Designing an antibody Fv against a DUF4387 family protein

The target, a DUF4387 family protein from Alphaproteobacteria: MAKLKDVARYVRSKAAGPFWITVDIFFPSRDVYDISRDAAGLATTAIEQALRLDPGSAKRVDVPDLAVIKYAYPRRHAQGGAFERDMHGGQQFVPLLELEI

The starting Fv: VH: QVQLQESGPGLVKPSQTLSLTCSFSGFSLSISDMGAGWIRQPSGKGLEWLAHINRDGSTNYNPSLKSRLTISKDTSKNQVSLKITSVTAADTAVYFCARLVEEYLILLSWGQGTLVTVSS VL: DIQMTQSTSSLSASVGDRVTITCRASQSIDSRLNWYQQKPGKAVKLLIYWNKNLFSGVPSRFSGSGSGTDYTLTISSLQQEDFATYFCQQGYDGPVTFGQGTKLEIK

Numbering runs sequentially along each chain rather than by an antibody scheme. Binder residues are marked heavy-chain or light-chain; all other numbered residues are the target's.

The site lies mostly on strands, which present basic Arg9, Arg12, Lys14 and Lys70, acidic Asp24, aromatic Tyr10 and Phe26, and aliphatic Val63 and Val68. A helical segment adds Asp65 and Leu66. The starting Fv meets this surface mainly through CDR-H3, CDR-L1 and CDR-L2.

All structures and outcomes here are computer predictions, with binding judged from a modelled interface rather than measured. Each variant is compared with its parent, the best design so far.

1. With phenylalanine in place of heavy-chain Val101 and asparagine in place of heavy-chain Tyr104, computed binding goes up. The valine touches Val63 and Leu66, whereas the new ring, in a shifted pose, reaches Phe26, Leu66 and Lys70. The asparagine makes no lasting contact, giving up the tyrosine's packing and its hydrogen bond to Asp24. The new ring may outweigh that loss. Both CDR-H3 mutations are carried forward.

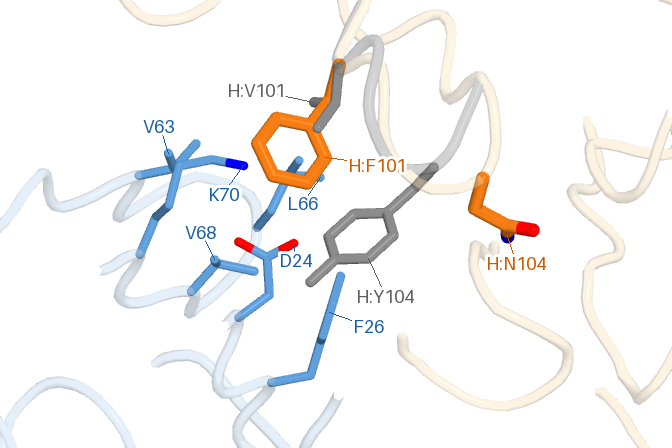
Heavy-chain Phe101 and Asn104 near target Asp24, Phe26, Leu66 and Lys70, with the old binder laid onto the new pose, old side chains gray, new ones orange and target residues blue. Throughout, dashed lines are the polar contacts of just the one model drawn; the text goes by what most predictions agree on, which may be fewer bonds.

2. Lysine in place of light-chain Tyr49 and glutamate in place of light-chain Lys52 send computed binding sharply down. In the parent, this framework tyrosine rests against Phe26 and Leu66 and hydrogen-bonds to the Leu66 backbone, while the CDR-L2 lysine touches Arg9. The variant cannot be placed reliably, so losing the tyrosine's packing is only a plausible cause. The parent stays.

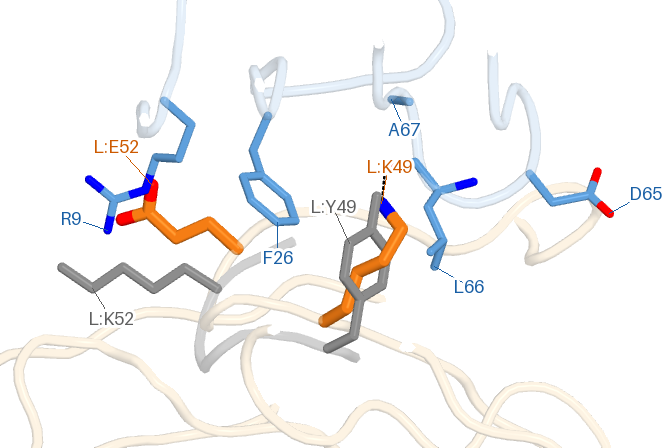
Light-chain Lys49 and Glu52 replacing tyrosine and lysine, with target Arg9, Phe26 and Leu66.

3. This variant has valine in place of heavy-chain Ile31 and leucine in place of light-chain Asn53, and computed binding goes up. The heavy-chain position has no stable contact either way. In CDR-L2, hydrogen bonds to Arg9 and the Phe27 backbone give way to packing against Arg9, Tyr10, Phe26 and Pro28. Nonpolar contact with those rings is the likelier source of the gain. Both mutations are kept.

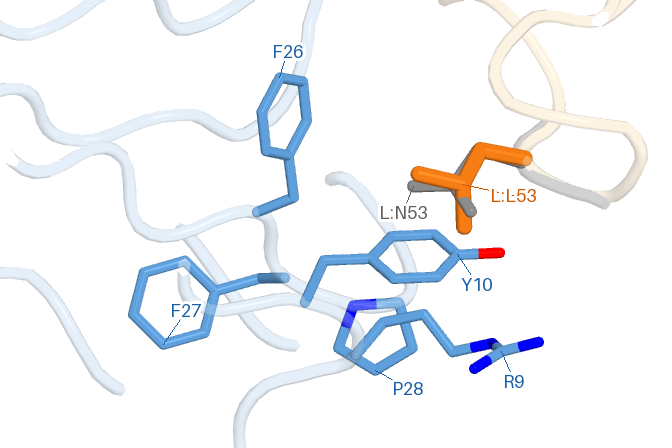
Leucine in place of light-chain Asn53, with target Arg9, Tyr10, Phe26 and Pro28.

4. When valine returns in place of heavy-chain Phe101, computed binding goes down. In the current parent the ring spans Asp24, Phe26, Val63, Leu66, Val68 and Lys70. Valine reaches only Val63 and Leu66, the pose shifts, and heavy-chain Asp33 loses its salt bridge to Lys70. Valine seems too small to cover this patch, and phenylalanine stays.

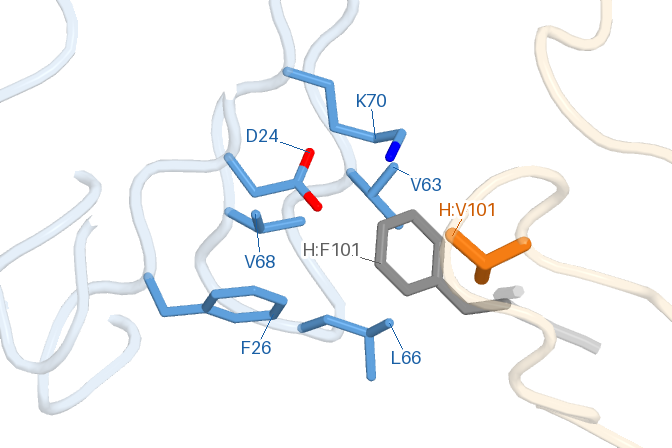
Valine in place of heavy-chain Phe101, with target Phe26, Val63, Leu66 and Val68.

5. When tyrosine returns in place of heavy-chain Asn104, computed binding goes up. Where asparagine holds nothing, tyrosine hydrogen-bonds to Asp24 and lies against it and Phe26. Neighbouring heavy-chain Glu103 gains a backbone hydrogen bond to Lys14 and a salt bridge to Lys70. The first variant therefore probably improves despite its asparagine. This design becomes the parent.

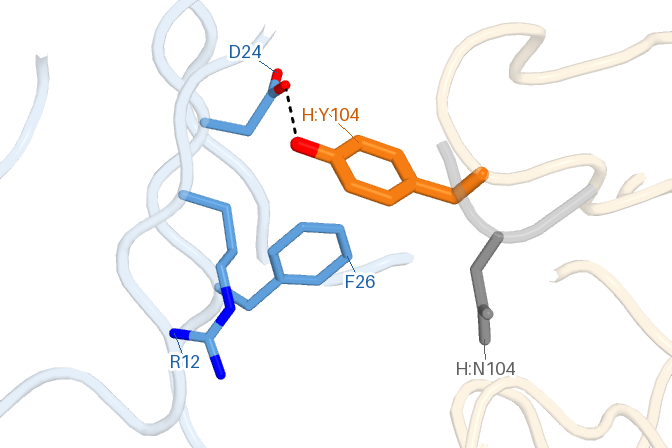
Tyrosine in place of heavy-chain Asn104, with target Arg12, Asp24 and Phe26.

6. Phenylalanine in place of light-chain Trp50 and arginine in place of light-chain Phe55 leave computed binding about level. The smaller ring keeps Tyr10 and Phe26 but loses Arg12. The arginine trades packing against Asp65 and Leu66 for a salt bridge to Asp65. Gains and losses may cancel, and neither CDR-L2 mutation is kept.

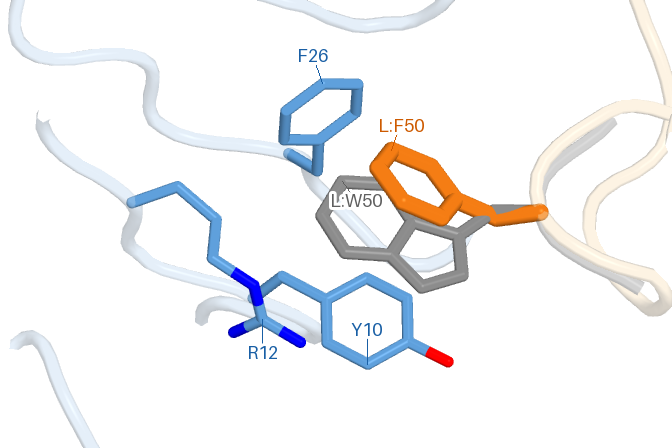
Phenylalanine in place of light-chain Trp50, with target Tyr10, Arg12 and Phe26.

7. With glutamate in place of light-chain Trp50, computed binding goes down. The carboxylate pairs with Arg12 and hydrogen-bonds to Tyr10, but of the tryptophan's packing partners only Phe26 remains. Stripping water from a charge beside aromatic rings may cost more than the new bonds return. Tryptophan stays.

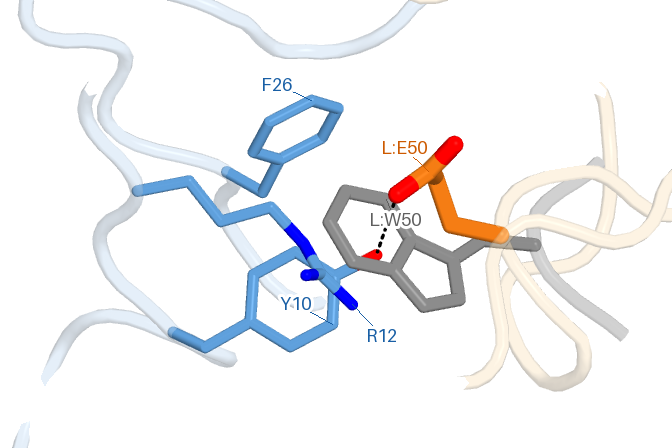
Glutamate in place of light-chain Trp50, with target Tyr10, Arg12 and Phe26.

8. This variant combines glutamine in place of heavy-chain Arg55, arginine in place of heavy-chain Tyr104 and leucine in place of light-chain Trp50. Computed binding goes down steeply. The glutamine removes a CDR-H2 positive charge near Lys70, and the leucine retains Tyr10 and Phe26 but not Arg12. The new arginine loses the Asp24 hydrogen bond and merely grazes Arg12 and Phe26. Losing tyrosine is a likely contributor, though not isolated here. All three are dropped.

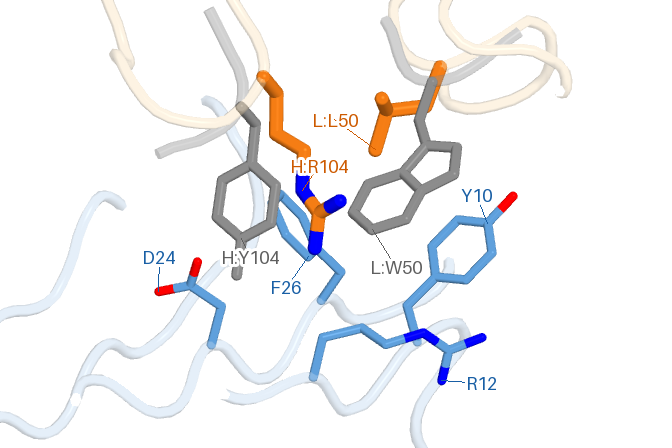
Heavy-chain Arg104 and light-chain Leu50 replacing tyrosine and tryptophan, with target Tyr10, Arg12, Asp24 and Phe26.

9. With lysine in place of heavy-chain Tyr104 and valine in place of light-chain Tyr49, computed binding goes far down. Both tyrosines contact Phe26 in the parent, and each supplies a hydrogen bond. Removing them plausibly undermines the interface, but there is no trustworthy pose to show how. The parent stays.

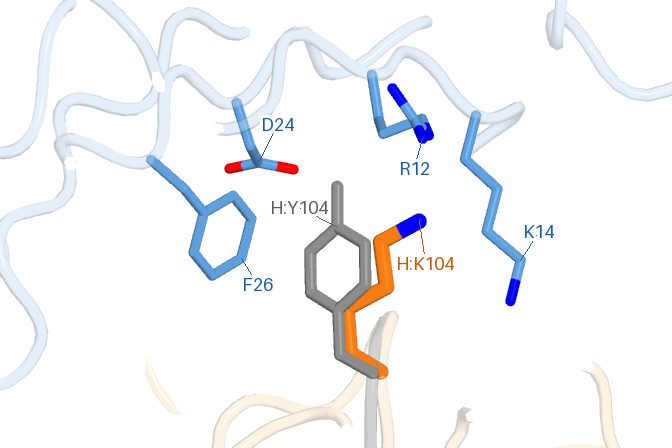
Lysine in place of heavy-chain Tyr104, laid onto the parent's pose, with target Arg12, Lys14, Asp24 and Phe26.

10. Glutamate in place of light-chain Arg32 brings computed binding down. This CDR-L1 arginine has no persistent contact, whereas glutamate forms a salt bridge with Lys14. Packing against Lys14 also passes from heavy-chain Glu103 to heavy-chain Tyr104. These contacts do not explain the decline, and the mutation is set aside.

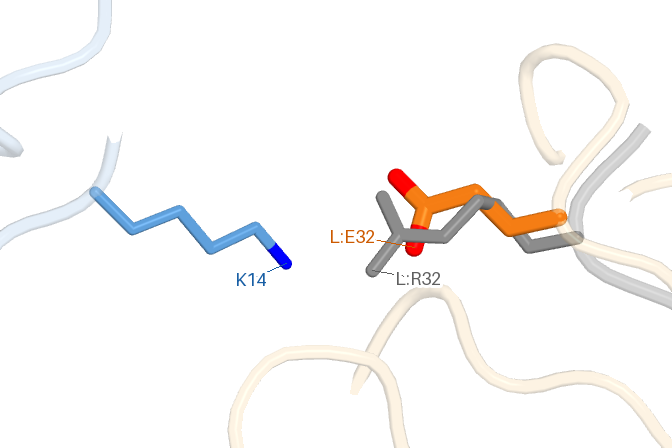
Glutamate in place of light-chain Arg32, with target Lys14.

11. With arginine in place of light-chain Lys52, computed binding is essentially unchanged. Either side chain puts a positive charge near Arg9, so any repulsion presumably persists. Lysine stays.

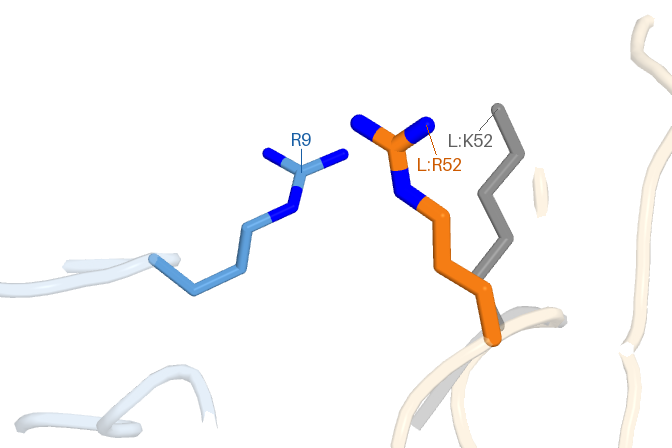
Arginine in place of light-chain Lys52, with target Arg9.

12. Threonine in place of light-chain Ile29 and asparagine in place of light-chain Leu53 take computed binding sharply down. The first position makes no stable contact in either form. Asparagine hydrogen-bonds to Arg9 and touches Tyr10 but lets go of Phe26 and Pro28, while heavy-chain Phe101 loses Phe26 and Val68. As in variant 3, leucine's packing appears worth more than the polar bond. Neither mutation is kept.

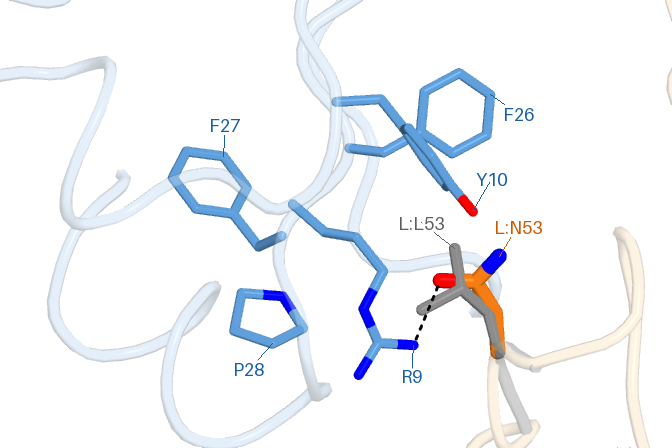
Asparagine in place of light-chain Leu53, with target Arg9, Tyr10, Phe26 and Pro28.

13. Given glutamine in place of heavy-chain Tyr104 and tyrosine in place of light-chain Ser56, computed binding goes down. Glutamine keeps Phe26 but loses Asp24, and heavy-chain Glu103 loses its backbone bond to Lys14. The new tyrosine touches Arg30 and Asp65 but lacks the serine's backbone hydrogen bond with Asp65. Either mutation could be responsible, and both are dropped.

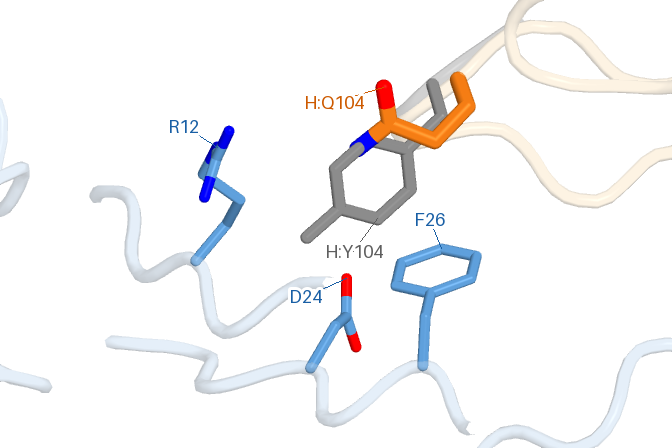
Glutamine in place of heavy-chain Tyr104, with target Arg12, Asp24 and Phe26.

14. With phenylalanine in place of light-chain Leu53, computed binding goes down a long way. The ring still meets Arg9, Tyr10 and Phe26, losing only Pro28. That hardly explains so large a fall, although a flat ring may fit less well than branched leucine. Leucine stays.

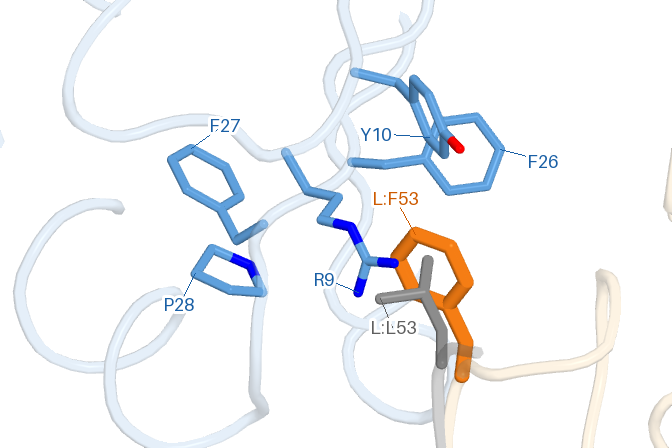
Phenylalanine in place of light-chain Leu53, with target Arg9, Tyr10, Phe26 and Pro28.

15. Methionine in place of light-chain Trp50 leaves computed binding about the same. It keeps the packing against Tyr10 and Phe26, loses Arg12 and adds a backbone hydrogen bond to Tyr10. A flexible nonpolar chain can apparently stand in for the ring, but the parent is retained.

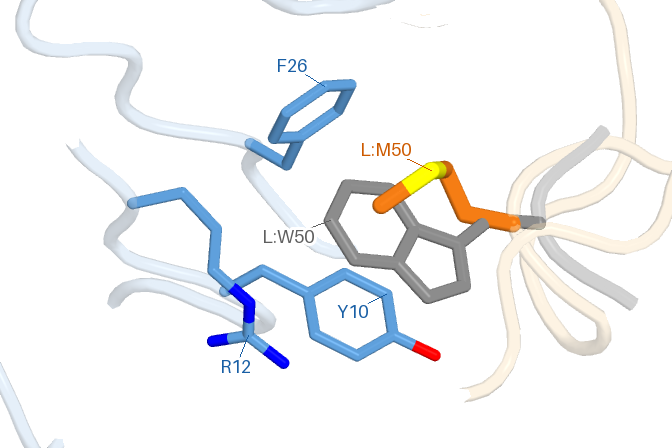
Methionine in place of light-chain Trp50, with target Tyr10, Arg12 and Phe26.

16. With glutamate in place of heavy-chain Asp33 and glutamine in place of light-chain Phe55, computed binding holds roughly steady. The longer CDR-H1 acid moves its salt bridge from Lys70 to Lys59 and adds packing against Lys59 and Ala72. Glutamine keeps Asp65 but loses Leu66. The changes may offset each other, and neither is kept.

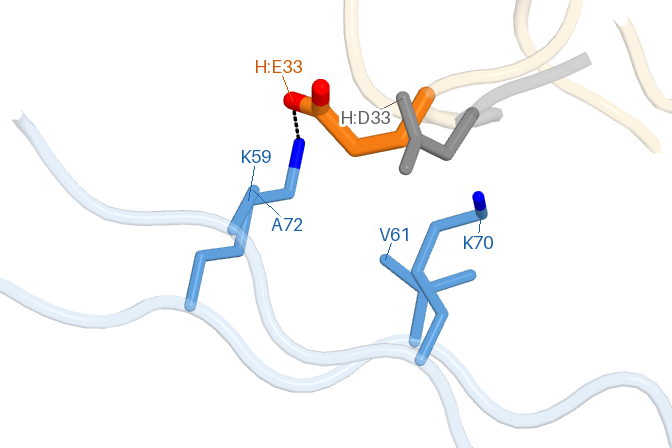
Glutamate in place of heavy-chain Asp33, with target Lys59, Val61, Lys70 and Ala72.

17. This variant has tryptophan in place of heavy-chain Glu103 and phenylalanine in place of light-chain Trp50, and computed binding goes down. The new tryptophan still touches Lys14 but forfeits the backbone bond to it and the salt bridge to Lys70. Phenylalanine keeps Tyr10, Arg12 and Phe26 and seems tolerated in variant 6, so the missing glutamate is the likelier cause. The parent stays.

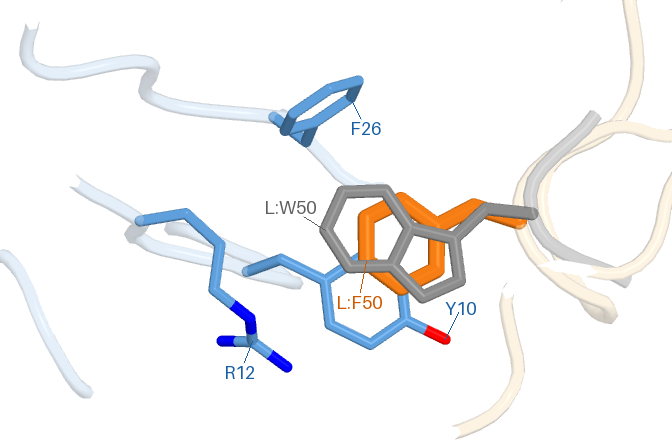
Phenylalanine in place of light-chain Trp50, with target Tyr10, Arg12 and Phe26.

18. This variant combines tyrosine in place of heavy-chain Leu108, glutamate in place of light-chain Arg32 and methionine in place of light-chain Trp50. Computed binding goes up. The CDR-H3 tyrosine adds Asp65 to the leucine's contact with Leu66. Methionine holds Tyr10 and Phe26 but releases Arg12, and glutamate, unlike the uncommitted arginine, pairs with both Arg12 and Lys14. Heavy-chain Tyr104 loses its Asp24 hydrogen bond while gaining contact with Lys14. Singly, the glutamate is unfavorable and the methionine neutral, so removing tryptophan may free Arg12 for the acid, though the new tyrosine could also account for the gain. All three are kept.

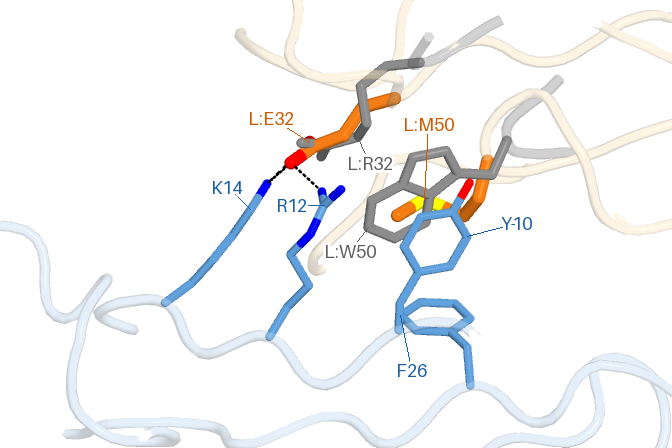
Light-chain Met50 and Glu32 replacing tryptophan and arginine, with target Tyr10, Arg12, Lys14 and Phe26.

Variant 18 is the best design overall, with computed binding far above the start. It differs from the starting Fv by heavy-chain Val31, Phe101 and Tyr108, and light-chain Glu32, Met50 and Leu53.

Its sequence: VH: QVQLQESGPGLVKPSQTLSLTCSFSGFSLSVSDMGAGWIRQPSGKGLEWLAHINRDGSTNYNPSLKSRLTISKDTSKNQVSLKITSVTAADTAVYFCARLFEEYLILYSWGQGTLVTVSS VL: DIQMTQSTSSLSASVGDRVTITCRASQSIDSELNWYQQKPGKAVKLLIYMNKLLFSGVPSRFSGSGSGTDYTLTISSLQQEDFATYFCQQGYDGPVTFGQGTKLEIK

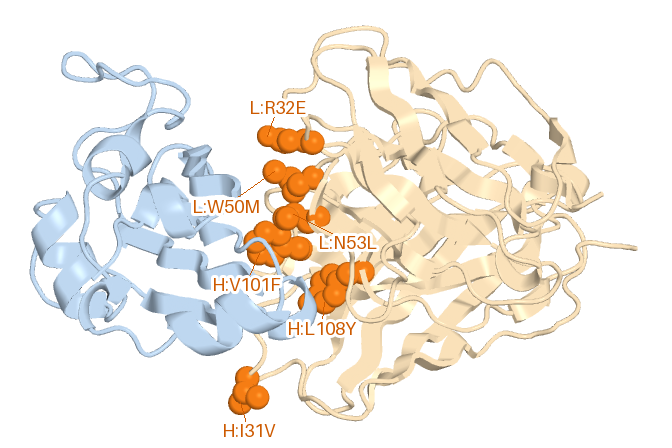
The final complex, with the target pale blue, the binder pale orange and side chains that differ from the start as orange spheres.

Against this target, the predictions favor broad aromatic and nonpolar coverage of Phe26 and Leu66. Heavy-chain Phe101 and heavy-chain Tyr104 have the clearest support, each from a single mutation. Light-chain position 53 does best with leucine, while light-chain position 50 accepts tryptophan, methionine and probably phenylalanine. Light-chain Tyr49 and heavy-chain Tyr108 add to this cover, although neither is tested alone.

Around that core, the favored design matches charges: heavy-chain Asp33 and Glu103 with target Lys70, heavy-chain Arg99 with target Asp65, and light-chain Asp30 with target Arg12. Light-chain Glu32 is favored only in the combination where it reaches both Arg12 and Lys14.

The predictions argue against shrinking heavy-chain Phe101, replacing heavy-chain Tyr104 with an amide or basic side chain, putting glutamate at light-chain position 50, or using asparagine or phenylalanine at light-chain position 53. On this surface, a new salt bridge or hydrogen bond does not reliably raise computed binding, especially when it costs packing.